The starting design is an 80-residue minibinder whose second helix lies against a largely acidic surface of the target, a lipocalin-like domain-containing protein from Aquimarina.

Target sequence: MDKFLRTNSARLVVLILMVYSCGSSYASACQERITGKWQLRHEYNNEGEGTLLKEFPLSKCDKQTTLEILNNGRFIEKSYYESSSLAGECAKDTEETTGDWKKTSGNGFTFLYDKNSVVTPIESKVSIEKGKLKVTLAYNDSDSGHKITLKFIYVRIS

Starting binder sequence: MSEEFEKILKKIIFEVLEEELGDYFTEPKIDKITRKFIWYFKQRNIEDLEEIAEVVNKYIKRVKKIGKKHYIFPPYYSPQ

Co-folded model of the target and the binder:
């Protein structure tokens, strides 16, 4: 009985320590990488209504949009729209959106498009939560004086 | 907003955005921006055509001022 109770308690303590060690000693090794191929599921914004985010109703074709974040610092977005010539089918946008990404802080990232004439993109907050990629960016709207927040939720394809 | 008014408004906004911003965004992105405008006006119950035109034109002006064509997360897709 003592051996059994001590063994169960030791296993619980080891499991707790593994969680703490993973969180403290090997945070980079335990942290999910943002690289991979991701499919768009949800999009939110506050539309200048204070801080409350409202979900924008993505179409079925919008949800075929993929974001590929590559280890070489490149990204590729492939967007889709409803084909006018093939009813009920989604056509891929003929222009793929590509550029460079880099980590700028803990969960801060920048995505710089190849055709962007503006020098500095807005820093995004990027995290993986419950197996989903969450991308949040915010900027100040000079006309309204409100902070505009955009949030995107992706699921991993690969 | 009535379904008939919404359909007409969607067509007009799409055509205006395609004409003014076609060099900045592909047609799929113009369609998505148009759908965001309609969603925005419905959420706020905005049906006054002068107010609608002002919101859309202000957005067009902002996009042209920035000179950005393609973002994964464009800062001015919102029709603020």
């Amino acid at each position: 009985m003592d051996k059994f109770l001590r063994t169960n308690s030791a296993r619980l303590v080891v499991l707790i320590l593994m969680v703490y060690s993973c969180g403290s000693s090997y945070a980079s090794a335990c942290q999910e990488r943002i690289t991979g191929k991701w499919q768009l599921r949800h999009e939110y914004n506050n539309e200048g209504e204070g801080t409350l985010l409202k979900e924008f109703p993505l179409s079925k074709c919008d949800k075929q949009t993929t974001l590929e974040i590559l280890n070489n610092g490149r990204f590729i977005e492939k967007s889709y729209y409803e084909s006018s010539s093939l009813a009920g089918e989604c056509a891929k946008d003929t222009e793929e959106t590509t550029g460079d990404w880099k980590k700028t802080s803990g969960n801060g990232f920048t995505f710089l498009y190849d055709k962007n004439s503006v020098v500095t993109p807005i820093e995004s907050k990027v995290s993986i939560e419950k197996g989903k990629l969450k991308v949040t960016l915010a900027y100040n709207d000079s006309d309204s004086g409100h902070k505009i927040t955009l949030k995107f939720i992706y699921v991993r394809i690969s | 907003m009535s379904e008939e008014f919404e359909k007409i408004l969607k067509k007009i906004i799409f055509e205006v955005l395609e004409e003014e911003l076609g060099d900045y965004f592909t047609e799929p992105k113009i369609d998505k921006i148009t759908r965001k405008f309609i969603w925005y006006f419905k959420q706020r119950n905005i049906e006054d055509l002068e107010e609608i035109a002002e919101v859309v034109n202000k957005y067009i002006k902002r996009v042209k001022k920035i000179g950005k064509k393609h973002y994964i997360f464009p800062p001015y897709y919102s029709p603020q």

All structures and effects described here are computer predictions, untested by experiment.

On that helix, binder Trp39 rests against the target's Asn45, Glu47 and the loop from Lys54 to Pro57. Binder Lys32 and Lys36 form salt bridges with target Glu43, and Arg35 with target Asp62. The third helix pairs Arg62 with target Asp141, while Phe73, in the binder's C-terminal loop, lies against target Phe111 and Phe152. This design is the first baseline, against which variants are compared until one replaces it.

With R44N/H70L, predicted affinity is lower. Asn44, on the second helix, loses the arginine's salt bridge to target Glu49. In the loop, where His70 had no stable contact, Leu70 makes a backbone hydrogen bond to target Glu77. The binder also adopts a different pose, so the loss is hard to assign to either replacement.

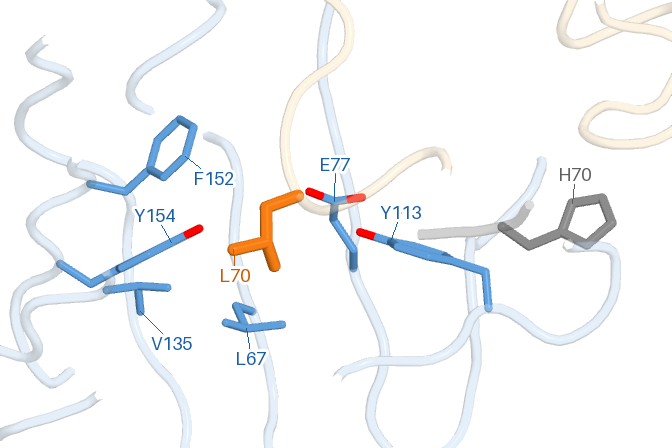
H70L near target Glu77, Tyr113 and Phe152, with the old binder overlaid on the new pose, the old side chain gray, the new one orange and target residues blue. Throughout, dashed lines are the polar contacts of just the one model drawn; the text goes by what most predictions agree on, which may be fewer bonds.

R44H/Y71E leaves predicted affinity about unchanged. His44 only grazes target Glu49, and Glu71 gives up the tyrosine's faint contacts with target Tyr113 and Asn116. The bridge to Glu49 therefore appears dispensable, as exposed ion pairs often are. The baseline stays.

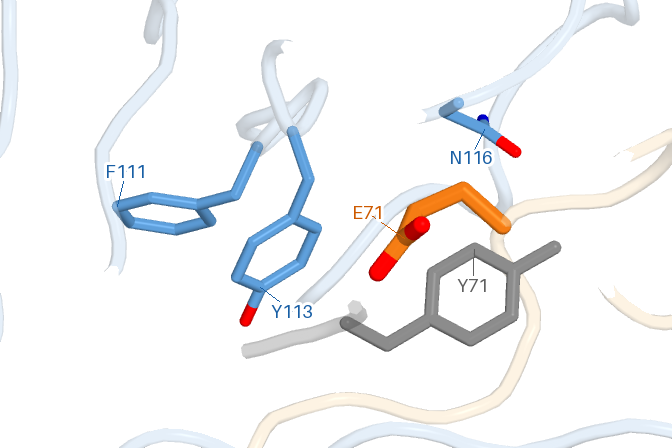
Y71E near target Phe111, Tyr113 and Asn116, with the old binder overlaid on the new pose.

The variant K32I/R62H is predicted to bind worse. Lys32 paired with target Glu43 and lay along Phe56, whereas Ile32 merely brushes target Asp62. His62 loses the bridge to target Asp141, and binder Arg35 and Trp39 each lose some packing. Both replacements remove a positive charge facing a carboxylate, a plausible cause.

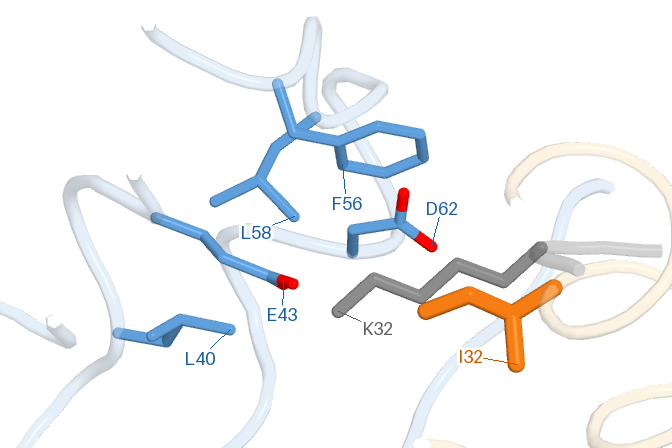
K32I beside target Glu43, Phe56 and Asp62.

I66V/I72V makes no appreciable difference to predicted affinity and is not kept. On the third helix, Val66 loses a marginal contact with target Ser117. In the loop, Val72 skims target Tyr113, as the isoleucine did, and also Phe152. Trimming side chains that hardly engage the target seems to cost little.

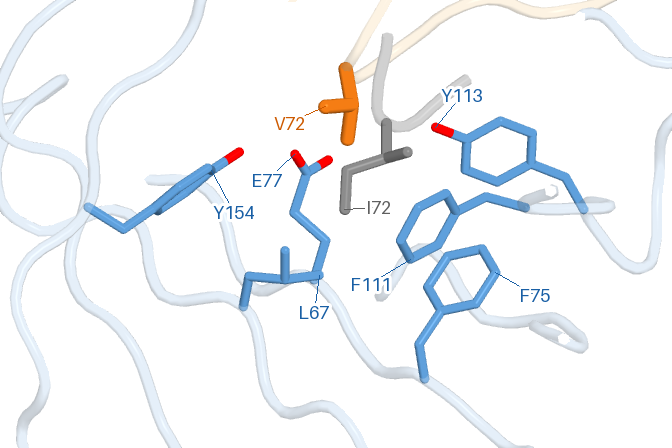
I72V near target Glu77, Phe111 and Tyr113.

For K36S/F73M, predicted affinity is lower. Ser36 is too short to keep the bridge to target Glu43 or much contact with Phe56. As the pose shifts, Met73 settles against target Tyr139, losing the packing on Phe111 and Phe152 and a backbone hydrogen bond to Tyr113. Either the shorter side chain or the missing ring could be responsible.

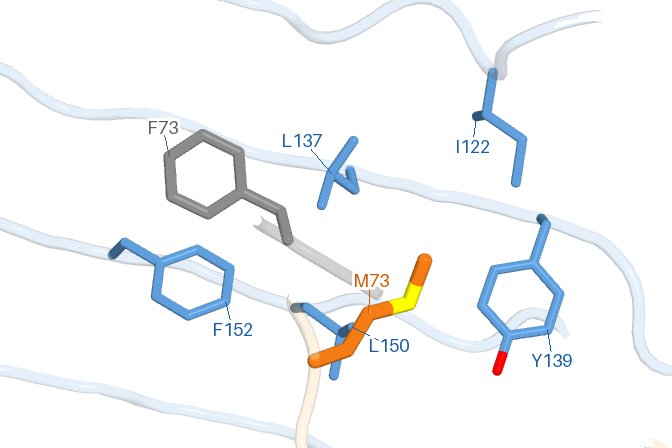
F73M near target Ile122, Leu137 and Tyr139, with the old binder overlaid on the new pose.

R62E/G67A is predicted to bind worse than the baseline. Glu62 hydrogen-bonds to target Ser142, but it puts a negative charge near Asp141 and Asp143 where arginine supplied a positive one. Loop residue Ala67 adds only a light touch on target Ser117, and the pose shifts. Together with the histidine variant, this suggests that position 62 needs its positive charge.

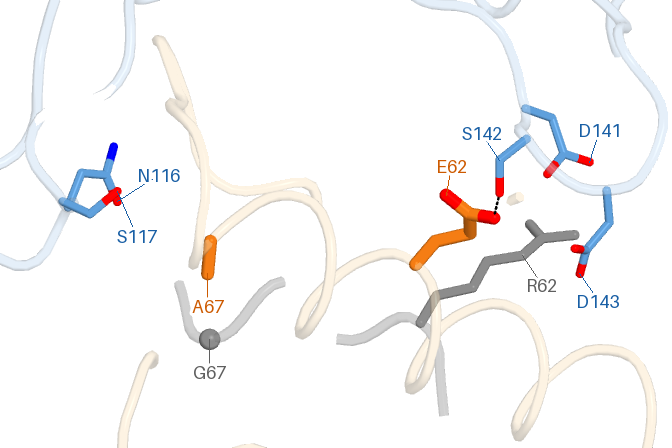
R62E/G67A with target Ser117, Asp141, Ser142 and Asp143.

With K36L/I72K, predicted affinity is higher, and this variant becomes the baseline. Leu36 gives up the bridge to target Glu43 but keeps packing on Phe56, which the serine scarcely did. Unlike the loosely placed isoleucine, Lys72 forms a salt bridge with target Glu77 and packs against Phe152. Lysine plausibly suits this site because it carries a charge at the end of a hydrocarbon chain. The pose also shifts, bringing binder Glu27 to target Ser84 and binder Lys29 to target Glu95.

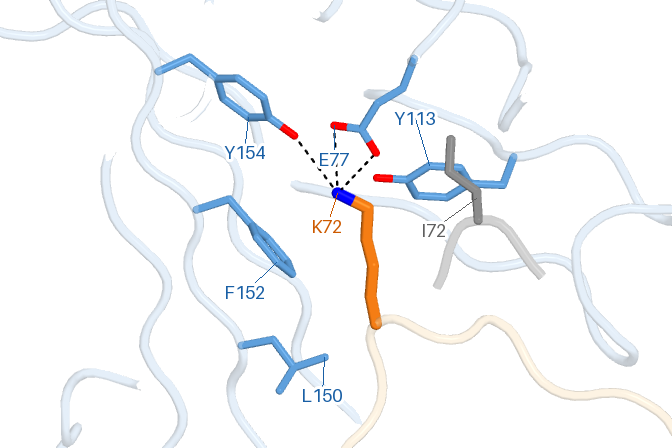
I72K near target Glu77, Tyr113 and Phe152, with the old binder overlaid on the new pose.

D31N/F73Y is predicted to bind better and is carried forward. On the second helix, Asp31 only brushed target Tyr81, while Asn31 hydrogen-bonds to the backbone of target Glu82. An amide can donate such a bond, and it avoids a negative charge beside an acidic loop. Phe73 had come to lie against target Leu137, Tyr139 and Leu150, and Tyr73 now packs against Ile122 and Tyr139. Either replacement may contribute.

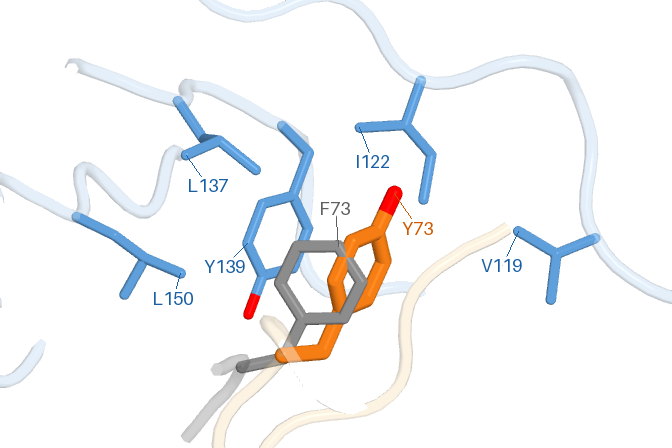
F73Y among target Ile122, Leu137, Tyr139 and Leu150.

Predicted affinity is lower for Y73F/S78K. The pose shifts, and the restored Phe73 finds no lasting contact. In the baseline, binder Ser78 hydrogen-bonds through its backbone to target Asp141 and Ser142, and also bonds to Asp143. Lys78 keeps none of this. A positive charge is apparently no substitute for a small residue that fits closely, although the reversal at 73 may share the blame.

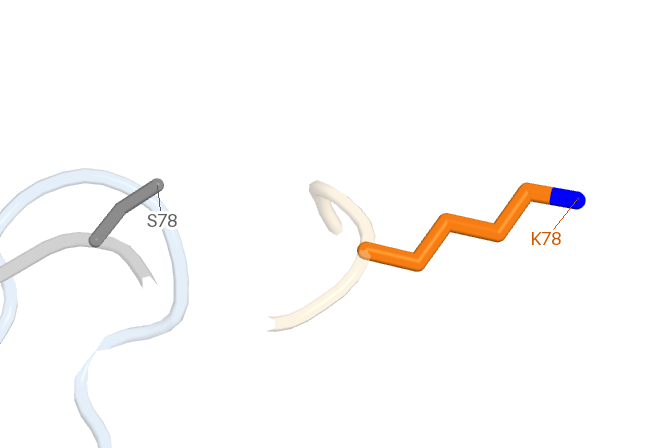
S78K, with the old binder overlaid on the new pose and no target residue near enough to draw.

The variant K72R/Q80R is predicted to bind worse. Lys72 bridged to target Glu77, packed against Tyr113 and Phe152, and hydrogen-bonded to Tyr154. In the shifted pose, Arg72 just grazes Tyr113. At the binder's C-terminus, Arg80 loses the glutamine's contacts with target Thr120 and Ser142. Since position 72 keeps its charge, any penalty there probably reflects the broader shape of arginine.

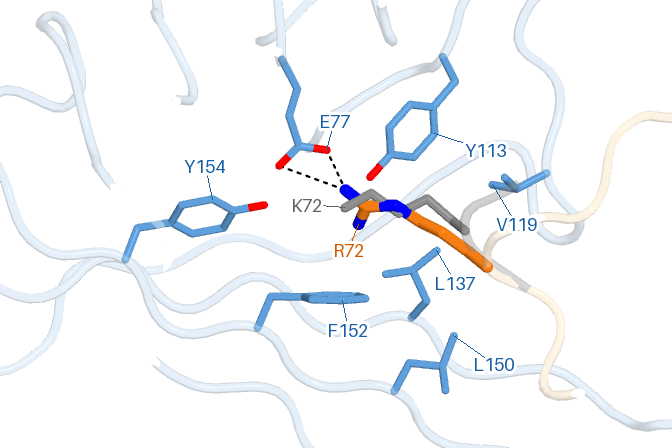
K72R near target Glu77, Tyr113, Phe152 and Tyr154.

Y73R/Y77F gives a lower predicted affinity, with a shifted pose. Arg73 loses the ring's packing on target Ile122 and Tyr139. Binder Tyr77 hydrogen-bonded to the backbone of target Asn46 and Glu47 and packed against Asp141 and Ile148, but Phe77, lacking the hydroxyl, retains only faint contact with Glu47. Both tyrosines may help seat the loop.

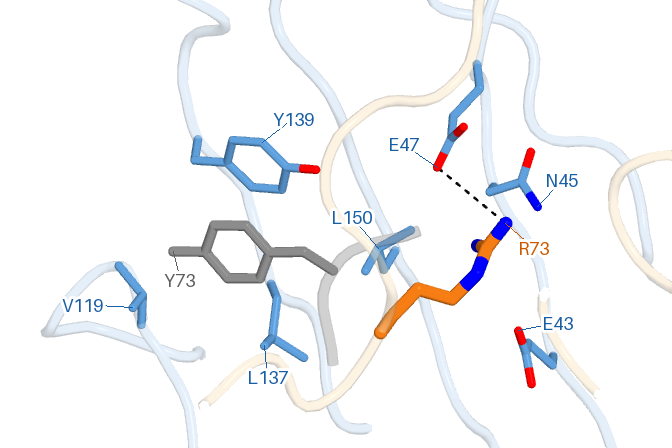
Y73R near target Leu137, Tyr139 and Leu150.

With E27Y/K69E, predicted affinity is much lower. Tyr27, on the second helix, keeps one hydrogen bond to target Ser84, loses the one to its backbone, and adds packing on Tyr81. In the loop, Lys69 packed against target Val119, whereas Glu69 only skims Val118 and Val119. The pose shifts and binder Asn31 loses its hydrogen bond, but these changes do not obviously explain so large a drop.

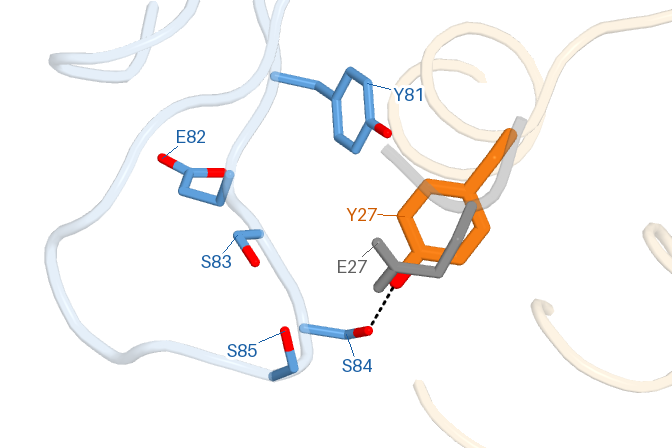
E27Y beside target Tyr81, Glu82, Ser83 and Ser84.

Predicted affinity holds about steady with I66Q/K69S, which is not adopted. Ile66 packed against target Val118 and Lys69 against Val119, and both new side chains make only glancing contact with Val119. Neither that packing nor a positive charge at 69 seems essential.

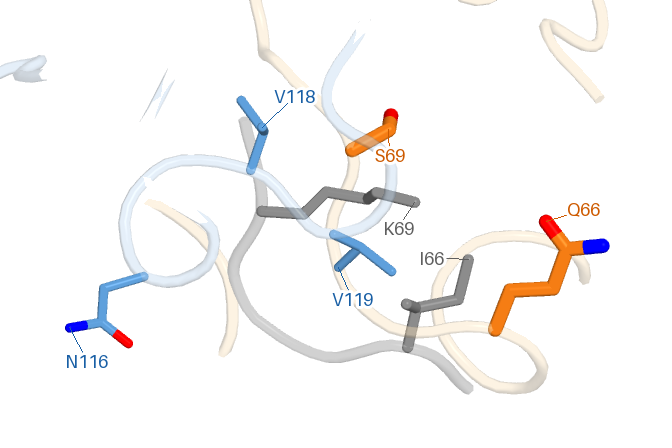
I66Q/K69S near target Asn116, Val118 and Val119.

L36Y/K69E is predicted to bind much worse. Tyr36 packs against target Phe56 as leucine did, Glu69 again loosens the contact with target Val119, and the pose shifts. Both variants carrying K69E fall sharply, while the one with serine there does not. The likely problem is thus the added negative charge facing an acidic target, although K69E is never tested alone.

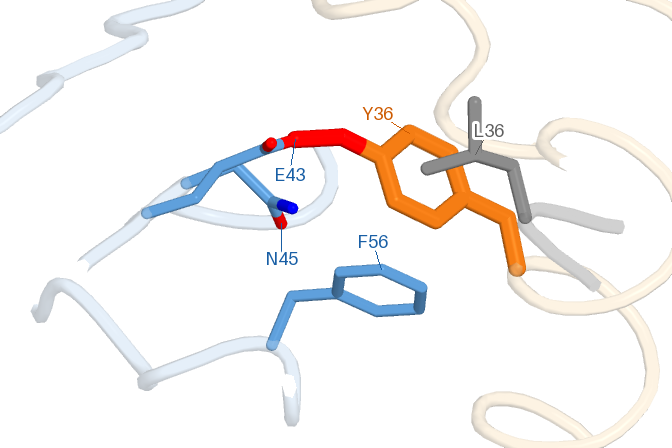
L36Y beside target Glu43, Asn45 and Phe56.

The variant P28G/K68R is predicted to bind better and takes over as the baseline. Early in the second helix, Gly28 gives up the proline's packing on target Tyr81 and Ala91, while binder Glu27 moves from target Ser84 to pack and hydrogen-bond with Tyr81. In the loop, Arg68 preserves the lysine's bridge to target Glu95, and its backbone hydrogen bond switches from target Asn116 to Val119. The gain may come from this local resettling, though the contacts do not single out either replacement.

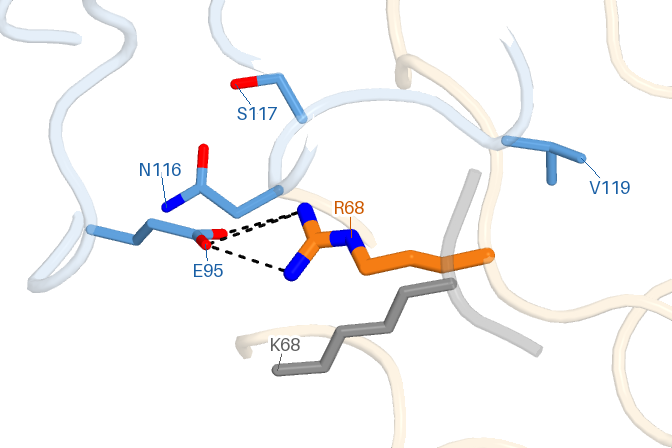
K68R near target Glu95, Asn116 and Val119, with the old binder overlaid on the new pose.

For R35E/K58Y, predicted affinity is far lower. In the baseline, Arg35 on the second helix pairs with target Asp62, and Lys58 on the third with target Asp143. The variant cannot be placed on the target with confidence, so its contacts are unknown. Reversing one charge and removing the other plausibly weakens two separate anchors.

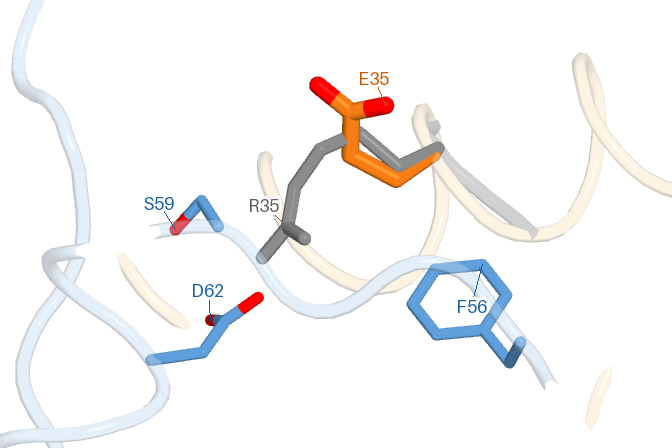
R35E near target Phe56, Ser59 and Asp62, with the variant overlaid on the baseline's pose.

The best design overall combines K36L/I72K, D31N/F73Y and P28G/K68R. It is predicted to bind far better than the start, with a confidently modelled interface.

Final binder sequence: MSEEFEKILKKIIFEVLEEELGDYFTEGKINKITRLFIWYFKQRNIEDLEEIAEVVNKYIKRVKKIGRKHYKYPPYYSPQ

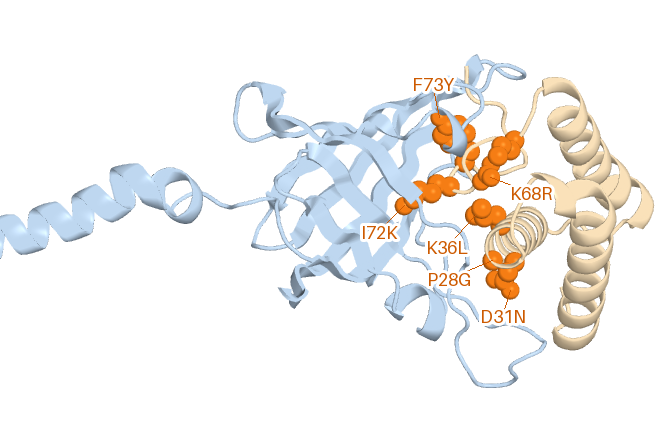
The final complex, with the target pale blue, the binder pale orange and the side chains that differ from the start as orange spheres.

The predictions favor a binder that meets this target's carboxylates with positive side chains: Lys32 at target Glu43, Arg35 at Asp62, Lys58 and Arg62 near Asp143, and Arg68 at Glu95. Around target Phe56, they favor Leu36 alongside Trp39, which is never varied but makes broad contact. Near target Tyr81 and Glu82, the preferred design has a neutral hydrogen-bond donor at 31 and glycine at 28.

In the binder's C-terminal loop, fit appears to matter as much as charge. The favored residues are Lys72 between target Glu77 and Phe152, Tyr73 against target Ile122 and Tyr139, Tyr77 bonded to the backbone of target Glu47, and a small Ser78 beside target Asp141 to Asp143. Because every replacement is made as one of a pair, these preferences remain inferences. The predictions argue against acidic residues at 35, 62 and 69, and against arginine at 72, 73 or 80 or lysine at 78, where the new side chains fail to settle against the target.